# Mutating a minibinder against an FeS cluster biogenesis domain

The surface covered by this binder combined a helix bearing both charged and aliphatic side chains, a largely hydrophobic patch of strands, and a loop rich in leucine and glycine. It belongs to an FeS cluster biogenesis domain-containing protein from Actinomycetota. Every structure and every effect on binding described here was computed, not measured.

Target sequence: MDTDTAVLTVTPKAARKAHALAEKEGRPDAALRLRVVAGGCSGFSYELSFTDAPEPDDHVIEVEGFRVLVDPRSAPIVRGSTLEFNDALLGGGLKVLNPQATHECACGESFSI

Starting binder, 80 residues: SSARDVLIEAVAENADYFSDFFDTDMSEENIEKVADNIIAVMAARGGGPVSDEDLEAVAEELRRDPVRILEEYFFFPPSR

Folding the sequences together gives this model.
């Protein structure tokens, strides 16, 4: 194996929920893109969006026929993270659990490493 | 009538979307949790209390496009 730590682990539940949402939007073949962007009080934020256009240098994580994409610039920052779905109606939803994150902003939308 | 109650009614009118997506019954308590999650996300993004006008606008958008609301407030929420 030429990779010691996966860029991103996507749980089967997270993949199924993202796929279901894409289907409800009328985009059953879309992929979910995870990007880390500069922003927030702690320096980085996650950006999640649906896309129909994977790029050739994307990291592709495929789970149960659904694709999650991480661009090359984001990959080192999210390496070792897990994308999961929390069923809680308050405070739940799709979550990125990043073991590199050492501090989260009080606003909850940003982190630092 | 409070703007929170307006949002609660919009969630209740669309309870089947939330029930199906979360695999849970939309009791009165669960409808309130969904509404409170939307409010909490809005407050976190805005850095403070959510205005009545913003709550009413989100309630109207929920009635118009419940899939968008699921995406906006439950797929990409802040962590707390």
């Amino acid at each position: 194996m030429d990779t010691d730590t996966a860029v991103l682990t996507v749980t089967p539940k997270a993949a199924r929920k993202a796929h279901a949402l894409a289907e409800k939007e009328g985009r059953p073949d879309a992929a979910l893109r995870l990007r880390v962007v500069a922003g927030g009080c702690s320096g980085f934020s996650y950006e999640l969006s649906f896309t129909d256009a994977p790029e050739p240098d994307d990291h592709v994580i495929e789970v149960e026929g659904f694709r999650v994409l991480v661009d090359p610039r984001s990959a080192p920052i999210v390496r070792g993270s897990t994308l999961e779905f929390n069923d809680a109606l308050l405070g739940g939803g799709l979550k990125v659990l990043n073991p590199q994150a050492t501090h989260e902003c009080a606003c909850g939308e940003s982190f630092s490493i | 009538s409070s703007a929170r109650d307006v949002l609660i009614e919009a969630v209740a009118e669309n309870a089947d979307y939330f029930s199906d997506f979360f695999d849970t019954d939309m009791s009165e308590e669960n409808i309130e949790k969904v509404a409170d999650n939307i409010i909490a996300v809005m407050a976190a993004r805005g850095g403070g209390p959510v205005s009545d006008e913003d709550l009413e606008a989100v309630a109207e958008e929920l009635r118009r496009d419940p899939v968008r609301i699921l995406e906006e407030y439950f797929f990409f929420p802040p962590s707390r």

Each mutant was built on the baseline, meaning the best design up to that point, and compared with it. All mutations were in the binder.

## 1. N30E/S51D/F76L

N30E/S51D/F76L left predicted affinity about the same, and the starting design remained the baseline. In the binder's C-terminal loop, F76 had rested against target L32 and L48. Leucine kept L48, reached target Y46, K95 and V96, and formed a main-chain hydrogen bond with target L94, perhaps an even trade. Binder position 30 still met target L89, and position 51 stayed outside the interface.

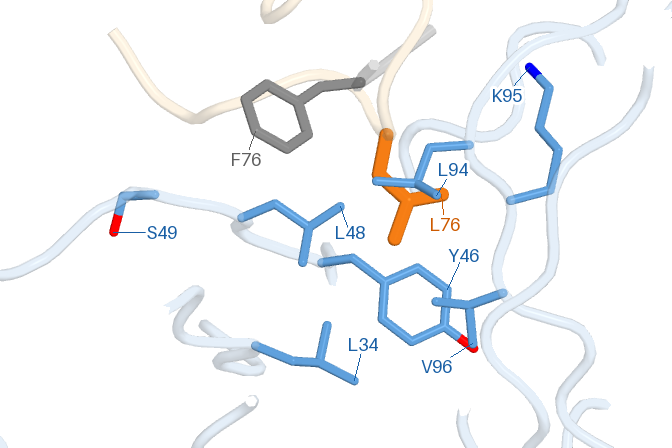
F76L near target Y46, L48 and L94, with the old side chain gray, the new one orange and target residues blue. Here and below, any dashes link polar atoms that lie close in one sampled model; only those that persist from model to model count as bonds in the text.

## 2. F22N/E71L

Predicted affinity was lower with F22N/E71L, which was dropped. Binder F22, in helix 1, had lain against target F85, D87 and L89, and asparagine retained only L89. In helix 4, E71L removed a like charge near target E25 and added contact with target L48 and F50. That looked favorable, making the lost ring the likelier culprit.

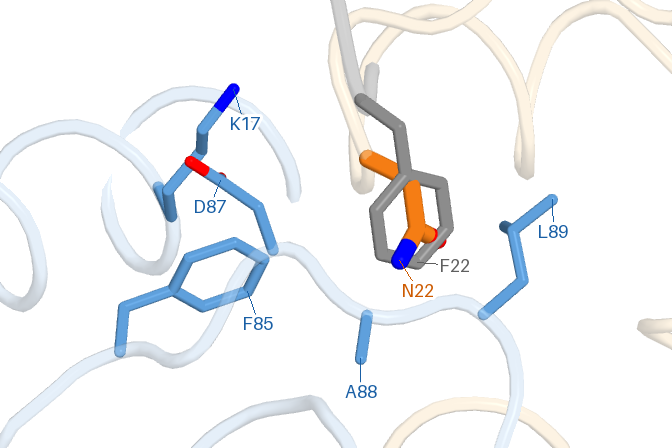
F22N beside target F85, D87 and L89.

## 3. N37Q/S79Q

N37Q/S79Q gave higher predicted affinity and became the baseline. In binder helix 2, Q37 did what asparagine had done, contacting target L90 and hydrogen bonding to the backbone of G91. In the binder's tail, the longer Q79 brushed more of the target than serine had, including L94 and V96. These faint contacts did not clearly explain the gain.

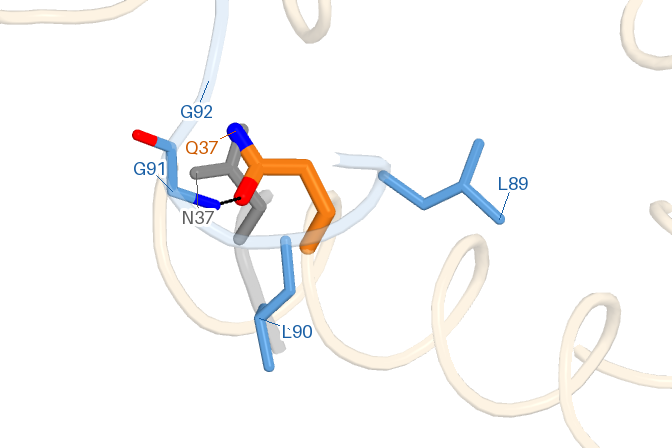
N37Q at the target loop from L89 to G92.

## 4. F22R/N30R

With F22R/N30R, predicted affinity was much lower, so the baseline stood. Binder R22 exchanged the phenyl ring's packing for a hydrogen bond to the backbone of target D87. Binder R30 only grazed target L89, and binder M26 and V34 lost that leucine too. Long, charged side chains probably made a poor socket for it.

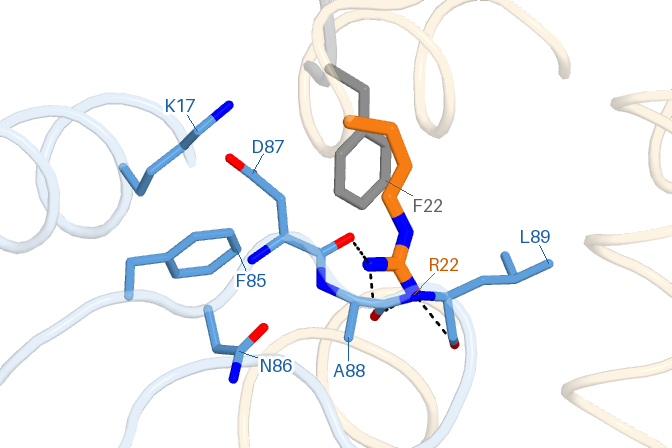
F22R with target K17, F85, D87 and L89.

## 5. E72K/Q79S

The E72K/Q79S mutant had lower predicted affinity and was set aside. Restoring serine shortened the tail's reach, ending its light contact with target L94 and V96. The binder also shifted, its V34 leaving target L89. Binder position 72 had no stable contact with either charge, so an indirect effect of the reversal could not be excluded.

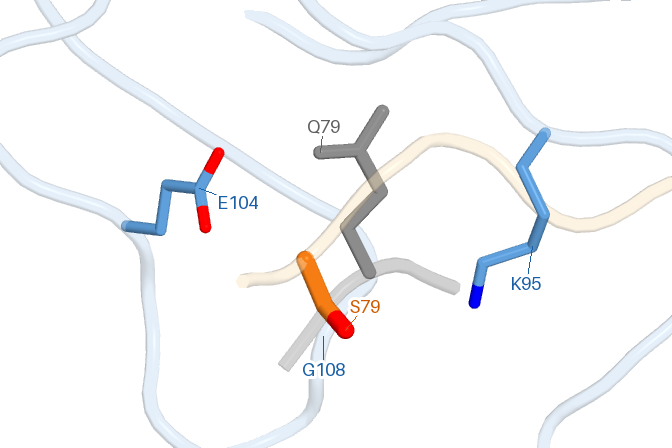
Q79S near target K95, E104 and G108, with the old binder superposed on the new pose.

## 6. Q37E/F76R

Q37E/F76R lowered predicted affinity and was not kept. Binder E37 preserved the glutamine's contacts, but R76 left the patch of target L32, L48, S49, F50 and L94 to lie along target Y46 and hydrogen bond to its backbone. The binder's pose changed as well. That mostly nonpolar patch presumably offered little to a guanidinium group.

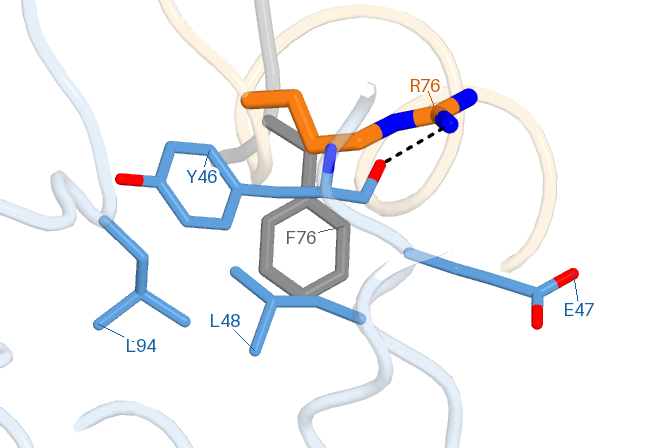
F76R near target Y46, L48 and L94, with the old binder superposed on the new pose.

## 7. F21S/M26I

For F21S/M26I, predicted affinity came out lower, leaving the baseline in place. In binder helix 1, S21 kept the backbone hydrogen bond to target K17 and added a hydrogen bond to K24, but lost the ring's packing against target K17 and F85. In the following binder loop, I26 hardly reached target L89, which methionine had contacted. The new polar bond apparently did not repay the lost nonpolar contact.

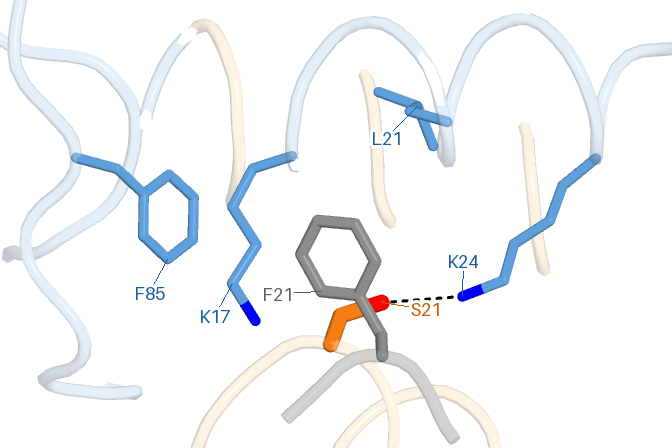
F21S among target K17, L21, K24 and F85.

## 8. F22H/A44V/R80Q

Predicted affinity was higher for F22H/A44V/R80Q, and all three mutations were carried forward. Binder H22 held target L89 but gave up F85 and D87, just as asparagine had, so those losses alone were unlikely to explain mutant 2. Histidine may have suited the site by keeping a flat ring while adding polarity near target D87.

Binder V44 and Q80 made no lasting contact, though the old arginine had skimmed target C107 and G108. Elsewhere, binder D23 gained a salt bridge to target K17, and binder K33 reached target L90. No single mutation could be credited.

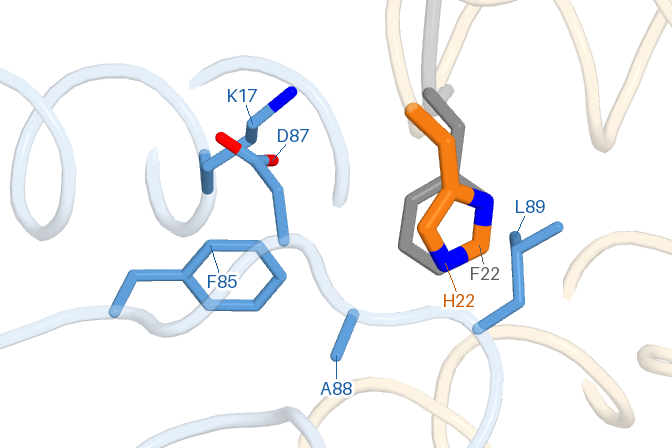
F22H beside target F85, D87 and L89.

## 9. F21D/H22V/P78N

F21D/H22V/P78N sent predicted affinity far lower and was discarded. The binder could not be placed reliably, so only the old contacts offered clues. Aspartate put a charge where binder F21 had met target F85, and valine removed the ring beside target L89. Binder P78 had made little contact, though replacing it may have loosened the tail.

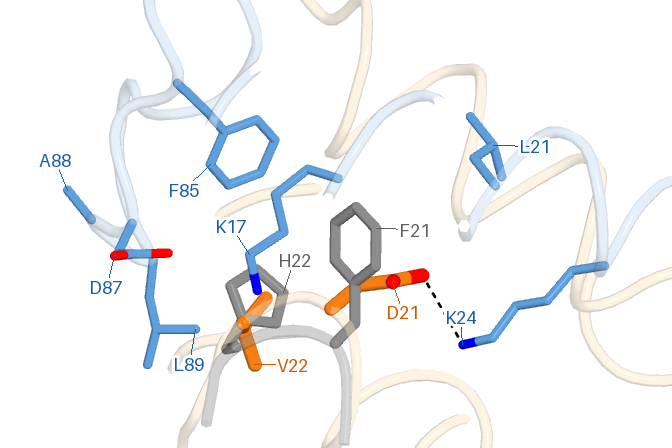
F21D and H22V with target K17, F85 and L89.

## 10. T24I/F75L

T24I/F75L yielded higher predicted affinity and took over as the baseline. In the loop after binder helix 1, threonine had made no persistent contact, whereas isoleucine added a nonpolar surface against target L89. In binder helix 4, L75 kept the phenylalanine's contacts with target K17, A18, L21, F50, F85 and L94, including the main-chain hydrogen bond to L94.

Binder F21, V67 and L70 all gained contact with target L21, while binder M26 left target L89. The smaller leucine may have let the helices settle closer, although the two mutations were not tested separately.

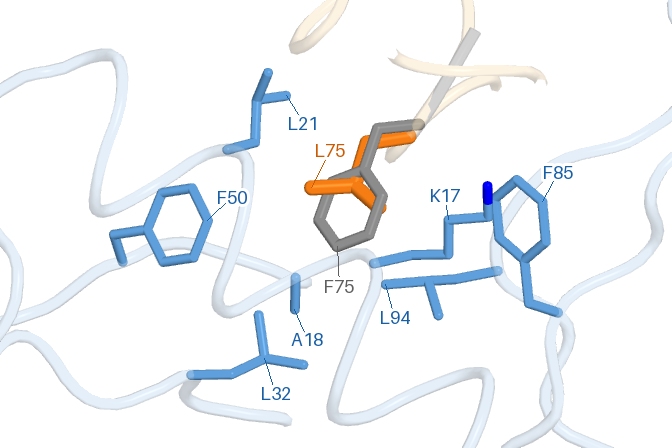
F75L among target A18, L21, F50, F85 and L94.

## 11. I24D/V67R/F76L

Much lower predicted affinity followed I24D/V67R/F76L, and the baseline was retained. No trustworthy complex emerged. Charges had replaced binder I24, against target L89, and binder V67, against target L21, K24 and E25. Since F76L was tolerated in mutant 1, albeit in another background, those charges were the stronger suspects.

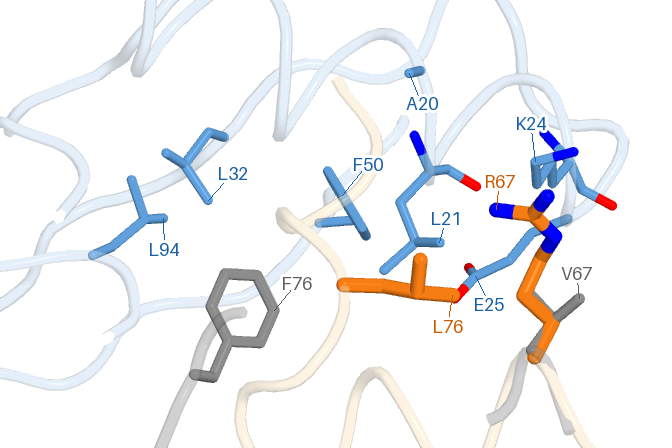
F76L and V67R, overlaid on the earlier design's pose, near target L21, K24, L32 and F50.

## 12. F21P/Q80R

The pair F21P/Q80R was far lower in predicted affinity and was abandoned, its binding geometry uncertain. Proline removed a ring that had touched target K17, L21 and F85 and, lacking an amide hydrogen, may have distorted binder helix 1. Q80R merely restored the starting residue at the edge of the interface and seemed less likely to matter.

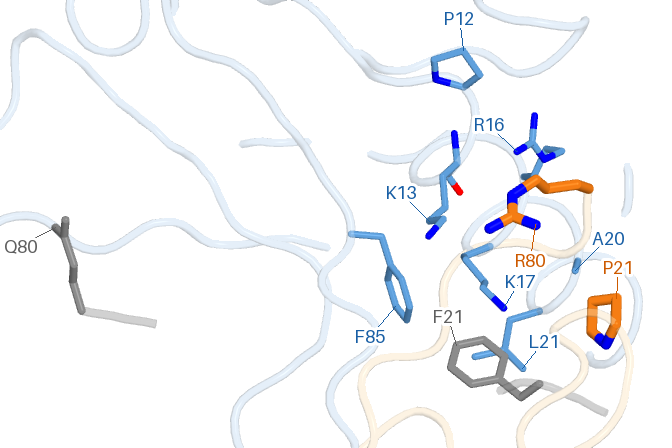
Q80R and F21P, overlaid on the earlier design's pose, with target K17, L21 and F85.

## 13. L75Y/F76N/Q79I

Predicted affinity was sharply lower with L75Y/F76N/Q79I, which went no further. Without a dependable model of the complex, each mutation remained suspect. Tyrosine brought a hydroxyl to the largely nonpolar site of binder L75, asparagine removed the ring covering the target strands, and isoleucine lacked the amide of binder Q79, which by then hydrogen bonded to the backbone of target V96.

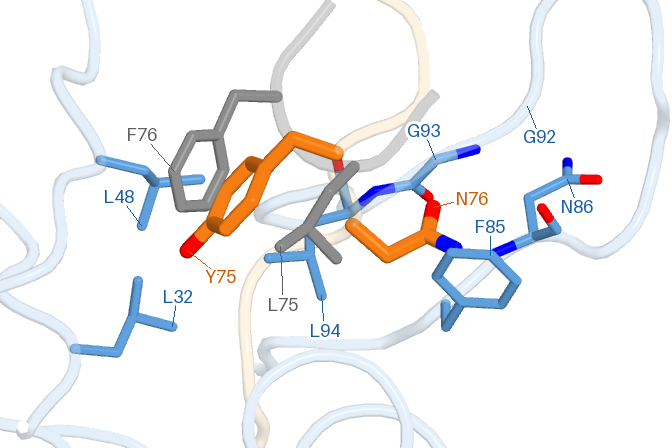
L75Y and F76N, overlaid on the earlier design's pose, near target L32, L48, F85 and L94.

## 14. D5E/E71Q

D5E/E71Q made no appreciable difference to predicted affinity and was not adopted. Binder position 5 was outside the interface. Binder Q71 kept contact with target F50 while removing the like charge near target E25, which suggested that this repulsion had cost little.

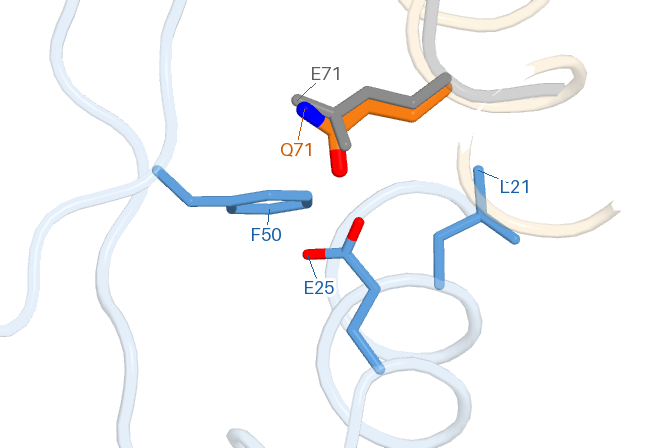
E71Q beside target L21, E25 and F50.

## 15. F21H/Q37I

F21H/Q37I had far lower predicted affinity than the baseline, which stayed. The binder's position was unresolved. Histidine made binder position 21 more polar where it had faced target L21 and F85, and isoleucine at 37 offered no side-chain hydrogen bond to target G91. Either could have been responsible.

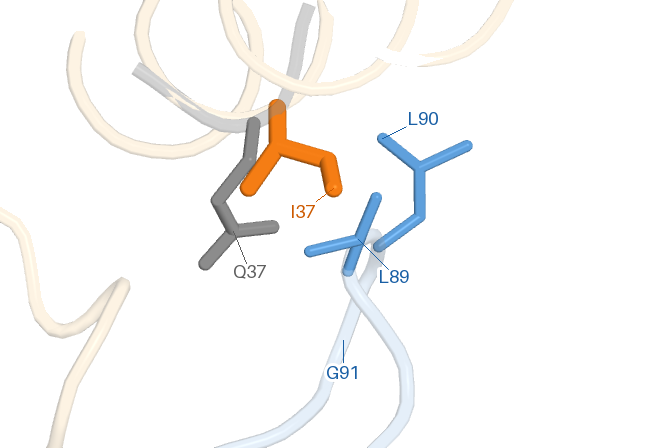
Q37I, overlaid on the earlier design's pose, near target L89, L90 and G91.

## 16. N30W/Q79F

With N30W/Q79F, predicted affinity was much lower, and neither mutation was kept. Binder W30 still met target L89, though binder K33 lost target L90. Binder F79 touched target G91 and made a backbone hydrogen bond to K95, but surrendered the glutamine's packing with target K95 and V96 and its bond to the V96 backbone. Binder Q80 picked up such a bond, so the contacts only partly explained so large a drop.

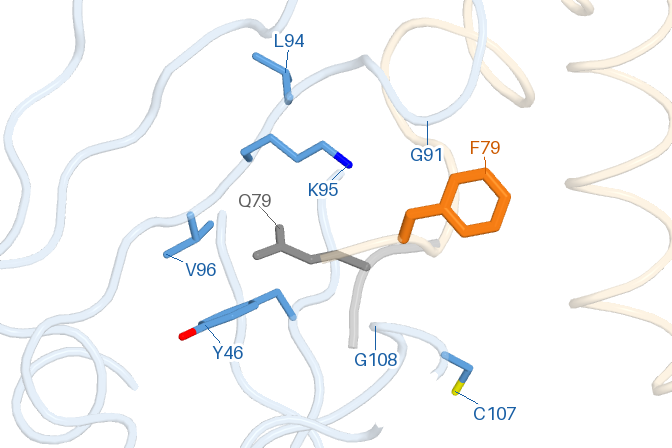
Q79F near target G91, K95 and V96.

## The final design and what the target wants

The best design was mutant 10, carrying F22H/T24I/N37Q/A44V/F75L/S79Q/R80Q relative to the start. Its predicted affinity was far higher than the starting binder's, and its interface was modelled with confidence.

Final sequence: SSARDVLIEAVAENADYFSDFHDIDMSEENIEKVADQIIAVMAVRGGGPVSDEDLEAVAEELRRDPVRILEEYFLFPPQQ

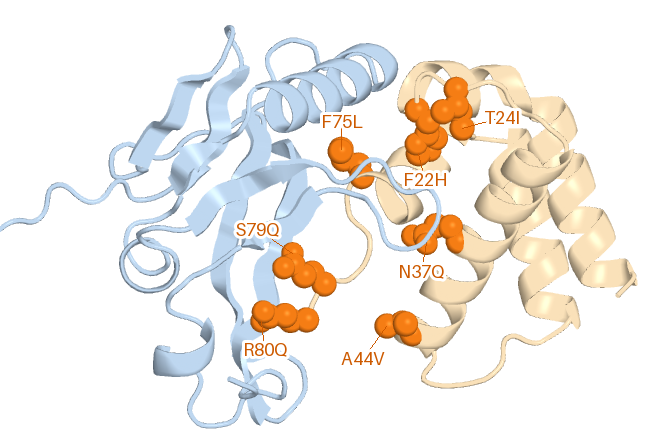
The final complex, with the target pale blue, the binder pale orange and side chains that differ from the start as orange spheres.

Because mutations came in groups, preferences at single positions are inferences. The predictions favored a nonpolar center: binder F21 against target K17, L21 and F85, binder L75 between the target's helix and strands, and phenylalanine, or possibly leucine, at binder position 76 over the strands. Binder V67 and L70 helped cover target L21, flanked by a salt bridge from binder D20 to target K24.

Around target L89, they favored a socket of binder H22, I24, N30, K33 and V34, with a ring at 22 and an aliphatic side chain at 24. Glutamines at binder positions 37 and 79 suited the target backbone at G91 and V96.

The changes to avoid, by these predictions, were polar residues or proline at binder position 21, charges at 22, 24, 67 or 76, and very bulky residues at 30 or 79.